Substitutions in a minibinder against a DUF4365 domain-containing protein

The target was a DUF4365 domain-containing protein: MSGDLRPARRPWFARPMARAELLTGIRSTGLDVREVDRPADFASGFTVHVYPHVRILPSHSLRIVFAPGDPAVPRVHARGPDCPAHRNPDGSLCLWYPKDAPSRRWSPCDGGRLLVAIIVRHLRWESAYLATSIWPGFEAPHGHGSPGLDEQDQIIA

The starting minibinder was: MRDHLIMAADILVFLRELFPEFKGNLTPEEKEDAREEFREALNYVKSVLAEFEPEGDDDPDKPPTLQSFKEQYAVAEQYYEIMEKALAEE

This is the structural model for those sequences.
Amino acid sequence: MSGDLRPARRPWFARPMARAELLTGIRSTGLDVREVDRPADFASGFTVHVYPHVRILPSHSLRIVFAPGDPAVPRVHARGPDCPAHRNPDGSLCLWYPKDAPSRRWSPCDGGRLLVAIIVRHLRWESAYLATSIWPGFEAPHGHGSPGLDEQDQIIA
Amino acid sequence: MRDHLIMAADILVFLRELFPEFKGNLTPEEKEDAREEFREALNYVKSVLAEFEPEGDDDPDKPPTLQSFKEQYAVAEQYYEIMEKALAEE
């Protein structure tokens, strides 16, 4: 029997190249970004702040948090206008449905450019929802407490 | 070109912070990983700086950021040599 079990030694963001690649991917969209709250030990976390941008991110700044307990899953906090739906209880964005196949979710190898695209789309959907009470994208039937009207949120502008 | 310099600058900051971690409470396997991760990033910075060396822009008046990158790279290279020696000597 395999008695040589060694757990994963370090999360992806412990690698200097990987941290830099994420920042570069975000910058490739035209957004300004900085690492913030850097821990003494790289393996303890990776947090970045994304600044507002007149076209790309006009109403929010972002705090994106990666933690060692679930290192591939970003916790995204958008500072600015809030939305009563499609946010987690802690206020972070609910970007994907837990039942989605892993290939349908963002992973570190997808990079910062795709991560930004997912976030910006979500925030634009929030803005449309606040204006119309109609969520433009497909909704997952999870923790948002939404009525059956969510299935009608497929109206696309 | 500019994007590569910005990424190299980020990497140099990260390498400066990774070196103390190597000296800390890492397991032997984690130290080996950290050394390899350091070398990967150092090689990228080296390749970026090599792109500017052939242009012959070594004038003392060249932009302070390029000179600063060269100085930071030299420090990171010294850190890497220390890591290599420590792991080889056990």
């Amino acid at each position: 029997m395999s008695g040589d079990l060694r757990p994963a030694r370090r999360p992806w963001f412990a690698r200097p190249m990987a941290r830099a690649e994420l920042l570069t991917g975000i910058r490739s969209t035209g957004l300004d970004v900085r690492e913030v709250d850097r821990p003494a030990d790289f393996a303890s976390g990776f947090t970045v702040h994304v600044y507002p941008h007149v076209r790309i991110l006009p109403s929010h700044s972002l705090r994106i948090v990666f933690a060692p307990g679930d290192p591939a899953v970003p916790r995204v906090h958008a500072r600015g206008p809030d939305c009563p739906a499609h946010r987690n209880p802690d206020g972070s964005l609910c970007l994907w449905y837990p039942k989605d196949a892993p290939s349908r979710r963002w992973s570190p190898c997808d990079g910062g450019r795709l991560l930004v695209a997912i976030i910006v789309r979500h925030l634009r959907w929030e803005s449309a929802y606040l204006a119309t009470s109609i969520w433009p994208g497909f909704e997952a039937p999870h923790g948002h407490g939404s009525p059956g009207l969510d299935e009608q949120d497929q109206i696309i502008a | 070109m500019r994007d590569h310099l910005i990424m190299a600058a980020d990497i140099l900051v990260f390498l400066r912070e990774l070196f103390p971690e190597f000296k800390g409470n890492l397991t032997p396997e984690e130290k080996e990983d950290a050394r390899e991760e350091f070398r990967e990033a150092l090689n990228y910075v080296k390749s970026v700086l090599a792109e500017f060396e052939p242009e012959g822009d070594d004038d003392p008046d060249k932009p302070p950021t390029l000179q600063s990158f060269k100085e930071q790279y030299a420090v990171a290279e010294q850190y890497y040599e220390i890591m290599e020696k420590a792991l080889a000597e056990e």

Every structure and binding outcome described here was predicted by computation, and none was measured.

We begin with Phe14Ile + Leu15Arg + Glu17Asn, a variant predicted to bind far less strongly than the starting design. All three positions lay on the binder's first helix. Phe14 had rested against the target's Pro16, Arg19, Ala20, Leu23 and Phe42, Leu15 against Pro16, and Glu17 against Phe42. The variant could not be placed reliably, perhaps because a largely nonpolar patch lost its aromatic partner and gained a charged neighbor. The start remained the running best.

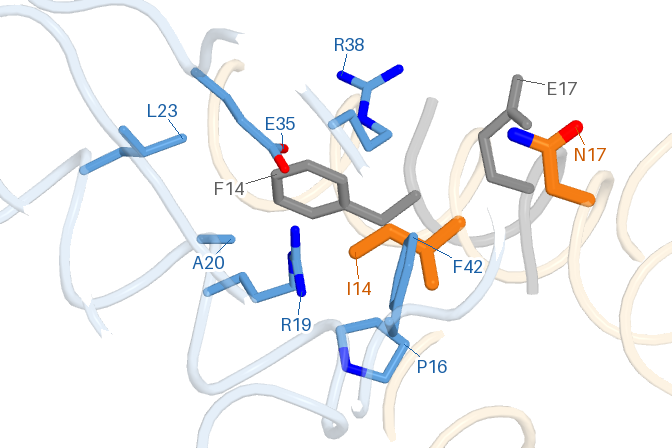
Phe14Ile and Glu17Asn overlaid on the earlier pose near target Pro16, Ala20 and Phe42, with old side chains gray, new ones orange and target residues blue. Only one of the repeated predictions is pictured each time, with dashes for its possible hydrogen bonds; some don't hold up in repeat predictions, and the text doesn't count them.

For the binder carrying Ile6Val + Glu17Ile + Leu18Phe, predicted association was strongly disfavored relative to the running best. The original residues had touched target Arg27, Phe42 and Pro16, respectively, and no dependable arrangement replaced those contacts. Valine may have been too short, or phenylalanine too bulky, but this step could not separate the possibilities.

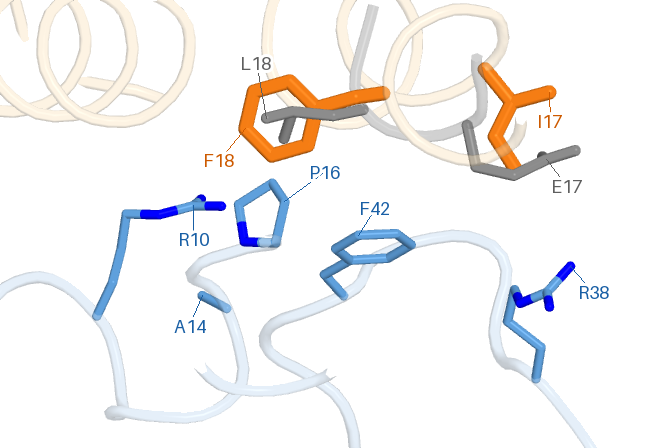
Leu18Phe and Glu17Ile overlaid on the earlier pose near target Pro16, Arg38 and Phe42.

Val13Glu + Glu37Lys + Tyr44Ile was expected to make a much poorer binder. Val13 had only grazed target Arg38. On the binder's second helix, Glu37 had formed a salt bridge with target Arg10 and lain against Arg15, while Tyr44 met target Met17. The new contacts were uncertain, but a lysine beside those arginines would plausibly turn attraction into repulsion.

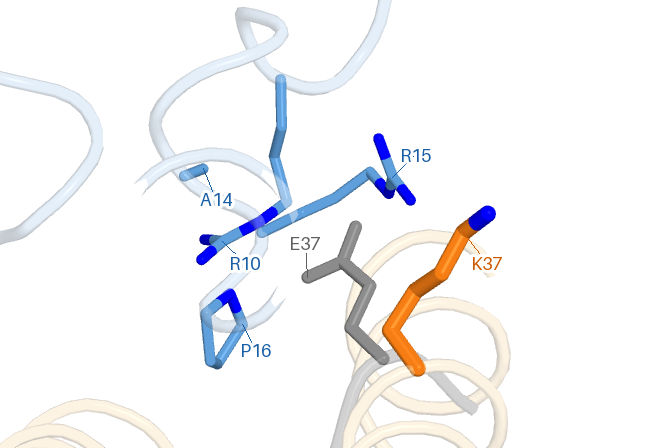
Glu37Lys overlaid on the earlier pose near target Arg10 and Arg15.

With Phe14Met + Glu53Asp, the binder was predicted to grip the target better, and it became the running best. Met14 kept the ring's contacts with target Pro16, Arg19, Ala20 and Phe42, giving up Leu23. Binder Glu17 gained a salt bridge to target Arg38. Meanwhile binder Ile11 lost target Met17, and binder Glu21 lost its salt bridge to Arg10 and its hydrogen bond to the Phe42 backbone. Position 53, in a binder loop, had no lasting contact before or after, so a better fit of the flexible methionine seemed the likelier, though unproven, explanation.

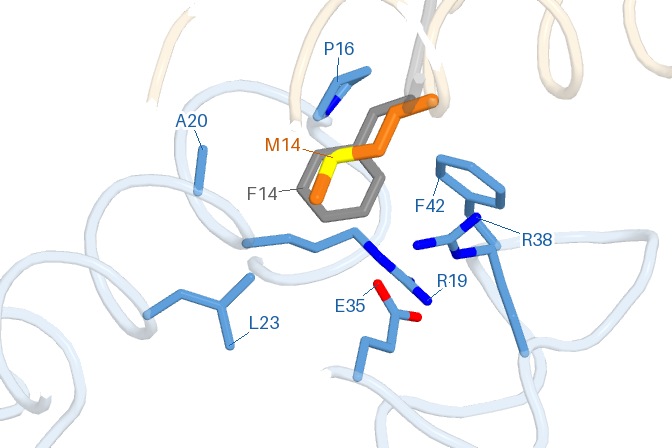
Phe14Met among target Pro16, Arg19, Ala20, Leu23 and Phe42.

On that background, Met7Tyr + Asp33Gln + Glu37Phe sent computed binding sharply down. Binder Met7 had lain along the target helix at Met17, Ala20, Glu21 and Thr24, where a rigid ring may not have fitted. Binder Asp33 and Glu37 had both met target Arg10, so the step also removed negative charge from beside a basic loop. No trustworthy complex emerged to distinguish these effects.

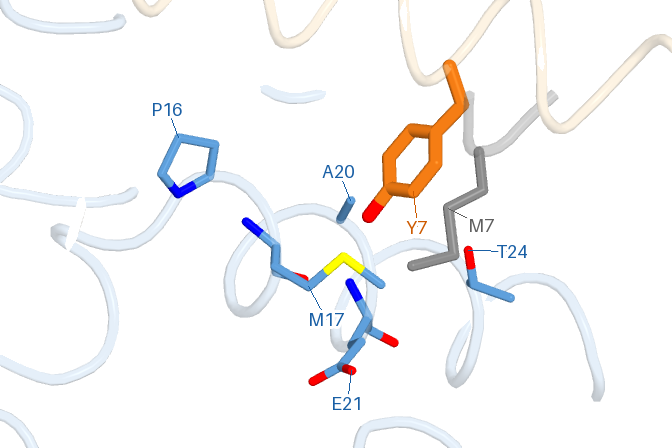
Met7Tyr overlaid on the earlier pose near target Met17, Ala20, Glu21 and Thr24.

The Ile6Trp + Leu15Trp variant was predicted to bind much less strongly. Ile6 had leaned on target Arg27 and Leu15 on target Pro16. With the tryptophans, the binder's position was unresolved. Such large rings may have kept the first helix from settling against the target.

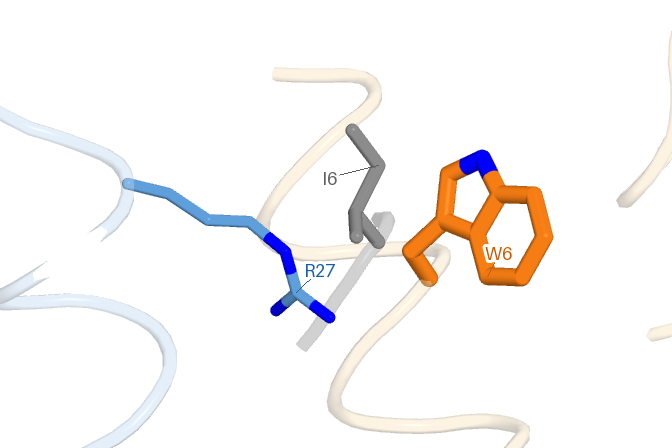
Ile6Trp overlaid on the earlier pose beside target Arg27.

For the binder carrying Leu15Pro + Tyr44Phe, modelled association was heavily disfavored, with no clear docking arrangement. Leu15 had contacted target Pro16, and Tyr44 target Met17. Proline lacks the backbone hydrogen that a helix uses for bonding, making it a natural suspect, although losing the tyrosine hydroxyl could also have mattered.

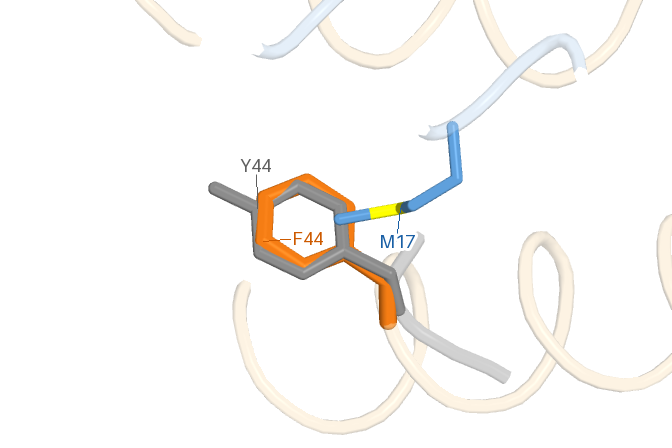
Tyr44Phe overlaid on the earlier pose beside target Met17.

Met14Ile + Glu37Met + Glu40Met gave what was expected to be a far poorer binder, with no reliable contacts to inspect. The glutamates had formed salt bridges with target Arg10 and Arg15, which neutral methionines cannot do. Isoleucine, branched close to the backbone, may also have lacked the reach that let Met14 span target Pro16, Arg19, Ala20 and Phe42.

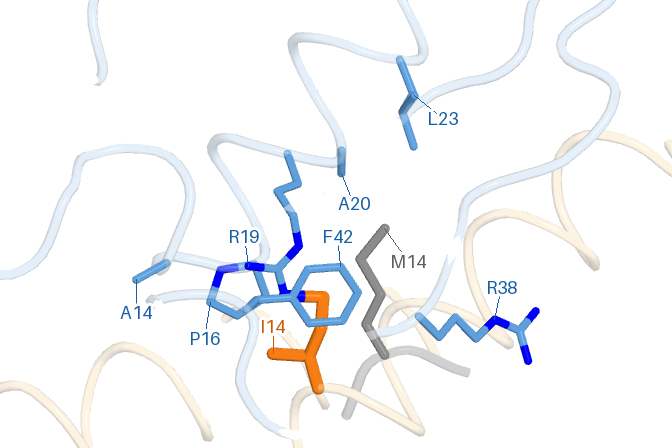
Met14Ile among target Pro16, Arg19, Ala20 and Phe42.

With Asp10Glu + Glu40Asp + Tyr44Phe, the predicted grip was far worse, and the binder had no convincing placement. Asp10 had paired with target Arg27, Glu40 with target Arg15, and both Glu40 and Tyr44 had touched target Met17. Every charge was preserved, which suggested that the length of an acidic side chain, or the tyrosine hydroxyl, mattered as well.

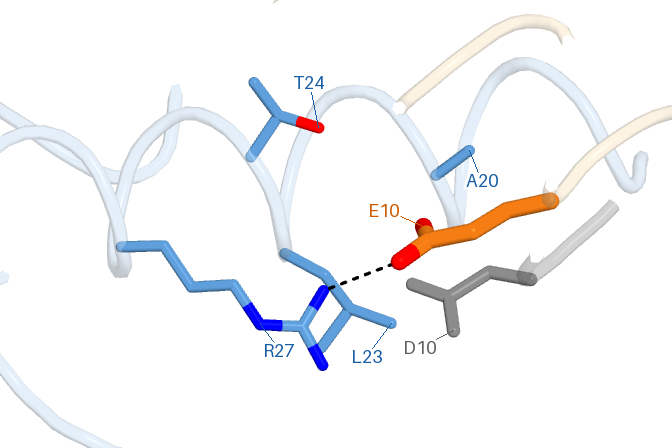
Asp10Glu near target Leu23, Thr24 and Arg27.

Glu17Ala + Glu21Asp + Glu40Tyr took computed binding far below the running best and left the complex ill defined. Binder Glu21 had sat close to the like-charged target Asp41, and aspartate retained that charge. The other substitutions removed the partners of target Arg38 and Arg15, and losing those salt bridges could account for the fall.

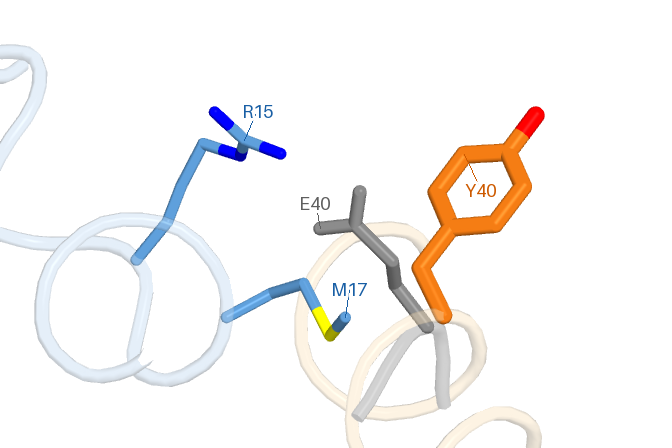
Glu40Tyr overlaid on the earlier pose near target Arg15 and Met17.

The Leu26Ile + Asp33Glu variant was predicted to bind less strongly. Binder loop position 26 made no persistent contact in either form, and Glu33 lay against target Arg10 just as Asp33 had. Binder Leu18 even picked up target Phe42, so the contacts did not explain the decline.

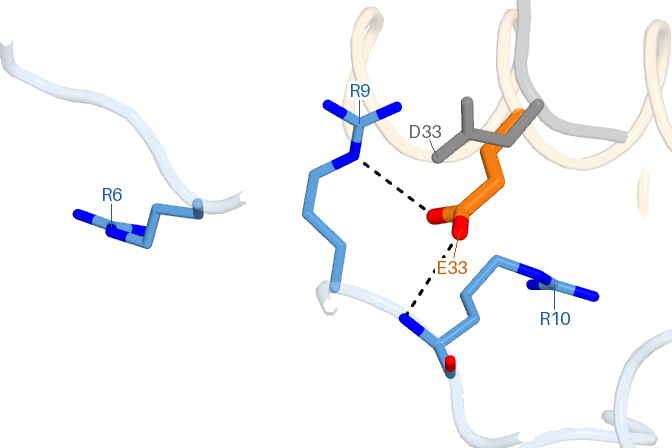
Asp33Glu near target Arg6, Arg9 and Arg10.

For the binder carrying Ile6Ser + Glu21Tyr + Glu37Asp, predicted association was favored over the running best, and all three substitutions were carried forward. Tyr21, on the first helix, rested against target Ala40 and Asp41 and hydrogen-bonded to Asp41, where previously two negative charges had faced each other. Asp37 preserved the salt bridge to target Arg10 and the contact with Arg15, while the smaller Ser6 only brushed target Arg27. Relief of repulsion was a plausible reason for the gain, though the tyrosine was never tested alone.

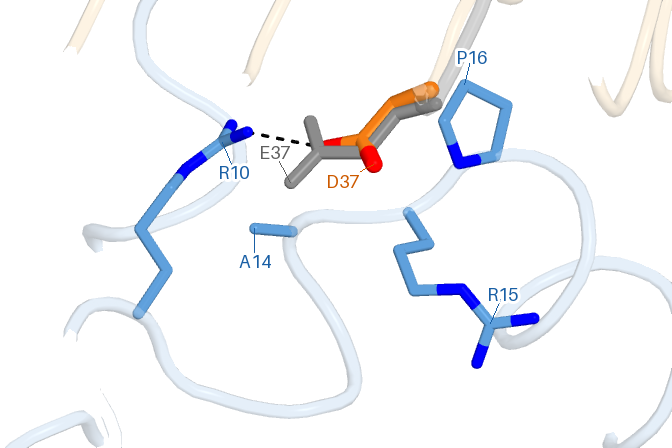
Glu37Asp near target Arg10, Arg15 and Pro16.

Asp10Asn + Ala41Gly was expected to make a much poorer binder than this new running best, and its placement was uncertain. Asparagine removed the charge that had paired with target Arg27. Ala41 had made only glancing contact with target Pro16 and Met17, but glycine tends to loosen helices and may have unsettled the binder's second one.

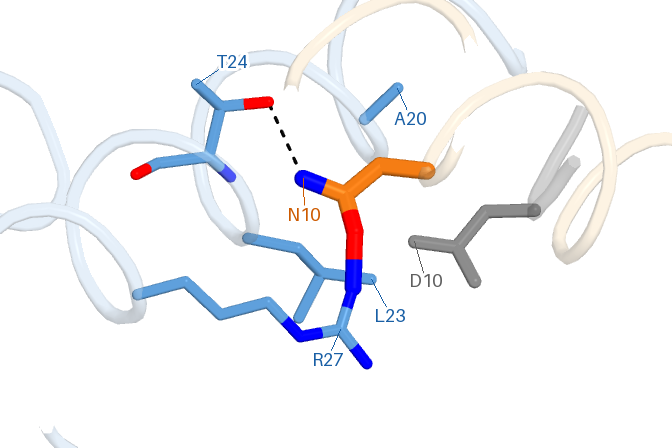
Asp10Asn near target Ala20, Leu23, Thr24 and Arg27.

With Ile11Ala + Leu18Ser + Tyr44Lys, the modelled grip was much worse. Ile11 had covered target Ala20, Leu18 had lightly touched target Pro16 and Phe42, and Tyr44 had lain against target Met17. The new contacts could not be established, but smaller or more polar side chains probably left too little nonpolar surface to meet those residues.

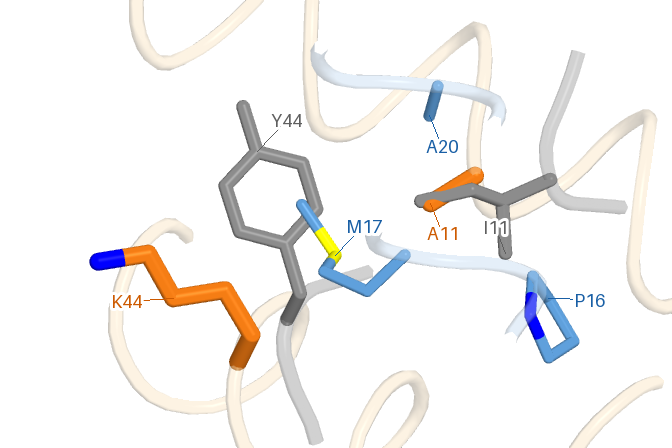
Ile11Ala and Tyr44Lys near target Pro16, Met17 and Ala20.

Asp10Asn + Glu51Gln brought predicted binding down relative to the running best. Asn10 scarcely reached target Arg27, where aspartate had made a salt bridge, and position 51 on the second helix had no regular target partner either way. Binder Ile11 regained target Met17 and binder Glu29 formed a salt bridge with target Arg9, yet the variant still fell short. That pointed to the charge at position 10, without strictly isolating it.

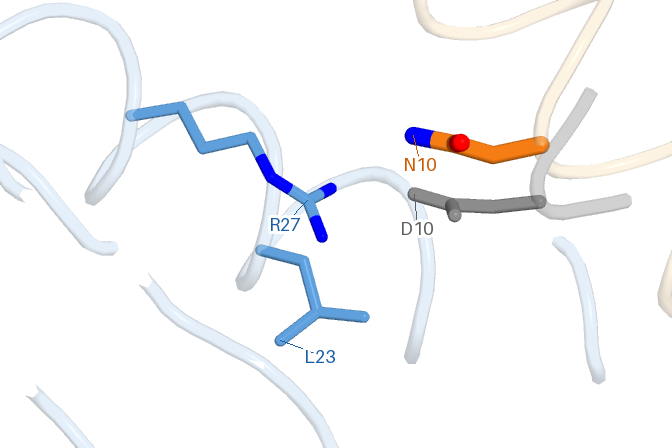
Asp10Asn beside target Leu23 and Arg27.

The Asp10Asn + Glu32Arg + Tyr44Lys variant was predicted to bind far less strongly, with no settled position on the target. Besides again losing the acid facing target Arg27, it lost the ring against target Met17. Glu32 had had no stable contact, but all three substitutions made the binder more positive, which presumably suited this arginine-rich surface poorly.

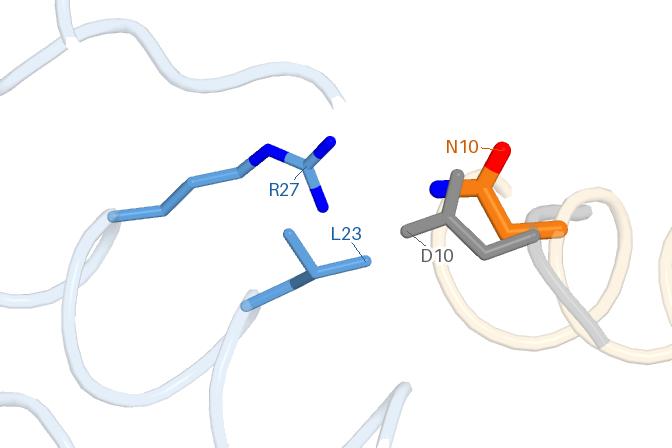
Asp10Asn overlaid on the earlier pose beside target Leu23 and Arg27.

For the binder carrying Tyr21Leu + Tyr44Lys + Phe52Leu, computed association was strongly disfavored, and no credible complex was found. Leucine could not supply Tyr21's hydrogen bond to target Asp41, and lysine again replaced the ring beside target Met17. Phe52 had not consistently touched the target, so any effect there may have come through the binder's own fold.

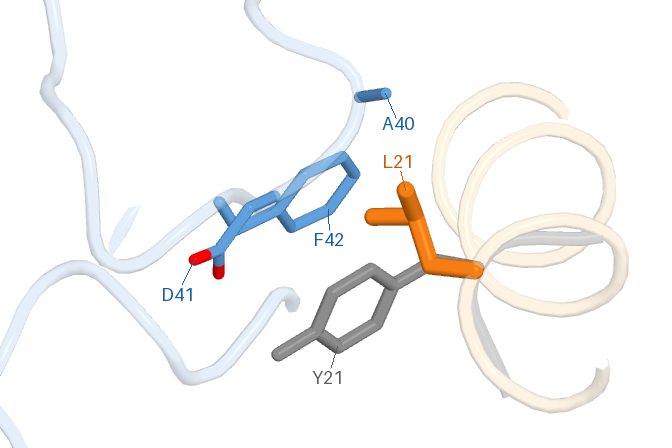
Tyr21Leu overlaid on the earlier pose near target Ala40, Asp41 and Phe42.

Ile11Leu + Leu15Met + Pro20Asp was expected to make a better binder, and it became the running best. Ile11 had reached only target Ala20, whereas Leu11 also met Pro16 and Met17. Met15 gave up leucine's contact with target Pro16, and binder position 20 still had no steady partner. Elsewhere, binder Glu17 gained target Phe42 and binder Glu29 paired with target Arg9, while binder Met7 lost target Thr24. Leucine's broader coverage may have helped, as may removing a proline from the first helix, but the substitutions came together.

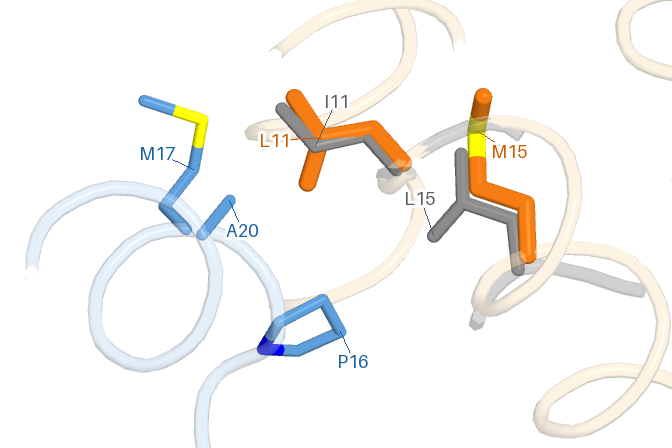
Ile11Leu and Leu15Met near target Pro16, Met17 and Ala20.

That design was the best overall and was predicted to bind far better than the start. It carried Ile6Ser + Ile11Leu + Phe14Met + Leu15Met + Pro20Asp + Glu21Tyr + Glu37Asp + Glu53Asp.

Its sequence was: MRDHLSMAADLLVMMRELFDYFKGNLTPEEKEDAREDFREALNYVKSVLAEFDPEGDDDPDKPPTLQSFKEQYAVAEQYYEIMEKALAEE

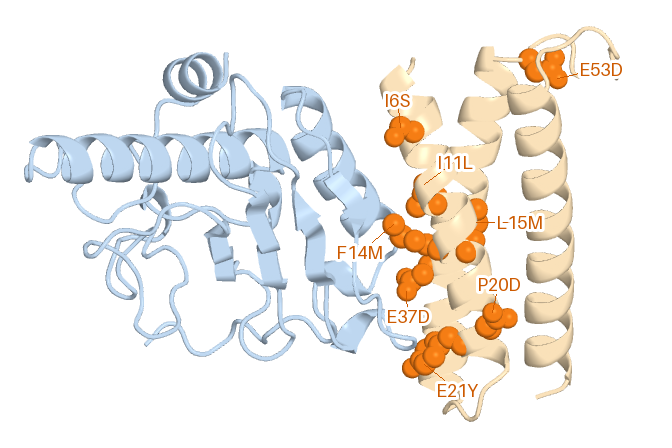
The whole final complex, with the target pale blue, the binder pale orange and side chains that differ from the start as orange spheres.

So what did this target want? First, the predictions favored flexible nonpolar side chains against its helix around Pro16, Met17 and Ala20, supplied by binder Met7, Leu11 and Met14, with Leu18 alongside. Met14 also reached target Arg38 and Phe42. Binder Tyr44 covered target Met17 from the second helix, and every variant replacing it fared far worse, though always with other substitutions present.

Second, they favored acids opposite the target's arginines. In the final model, binder Asp10 paired with Arg27, Glu17 with Arg38, Glu29 with Arg9, Asp33 with Arg9 and Arg10, Asp37 with Arg10, and Glu40 with Arg15. Either acid served at position 37. Opposite the target's own Asp41, the favored design had a neutral tyrosine at position 21, although its hydrogen bond did not persist in the final model. A small serine sufficed at position 6, where it ended up hydrogen-bonded to target Arg27.

With the caution that every step combined substitutions, the predictions argued against neutralizing or reversing those acids, stripping down the nonpolar center, adding large rings at binder positions 6, 7, 15 or 18, and introducing proline or glycine into the contacting helices.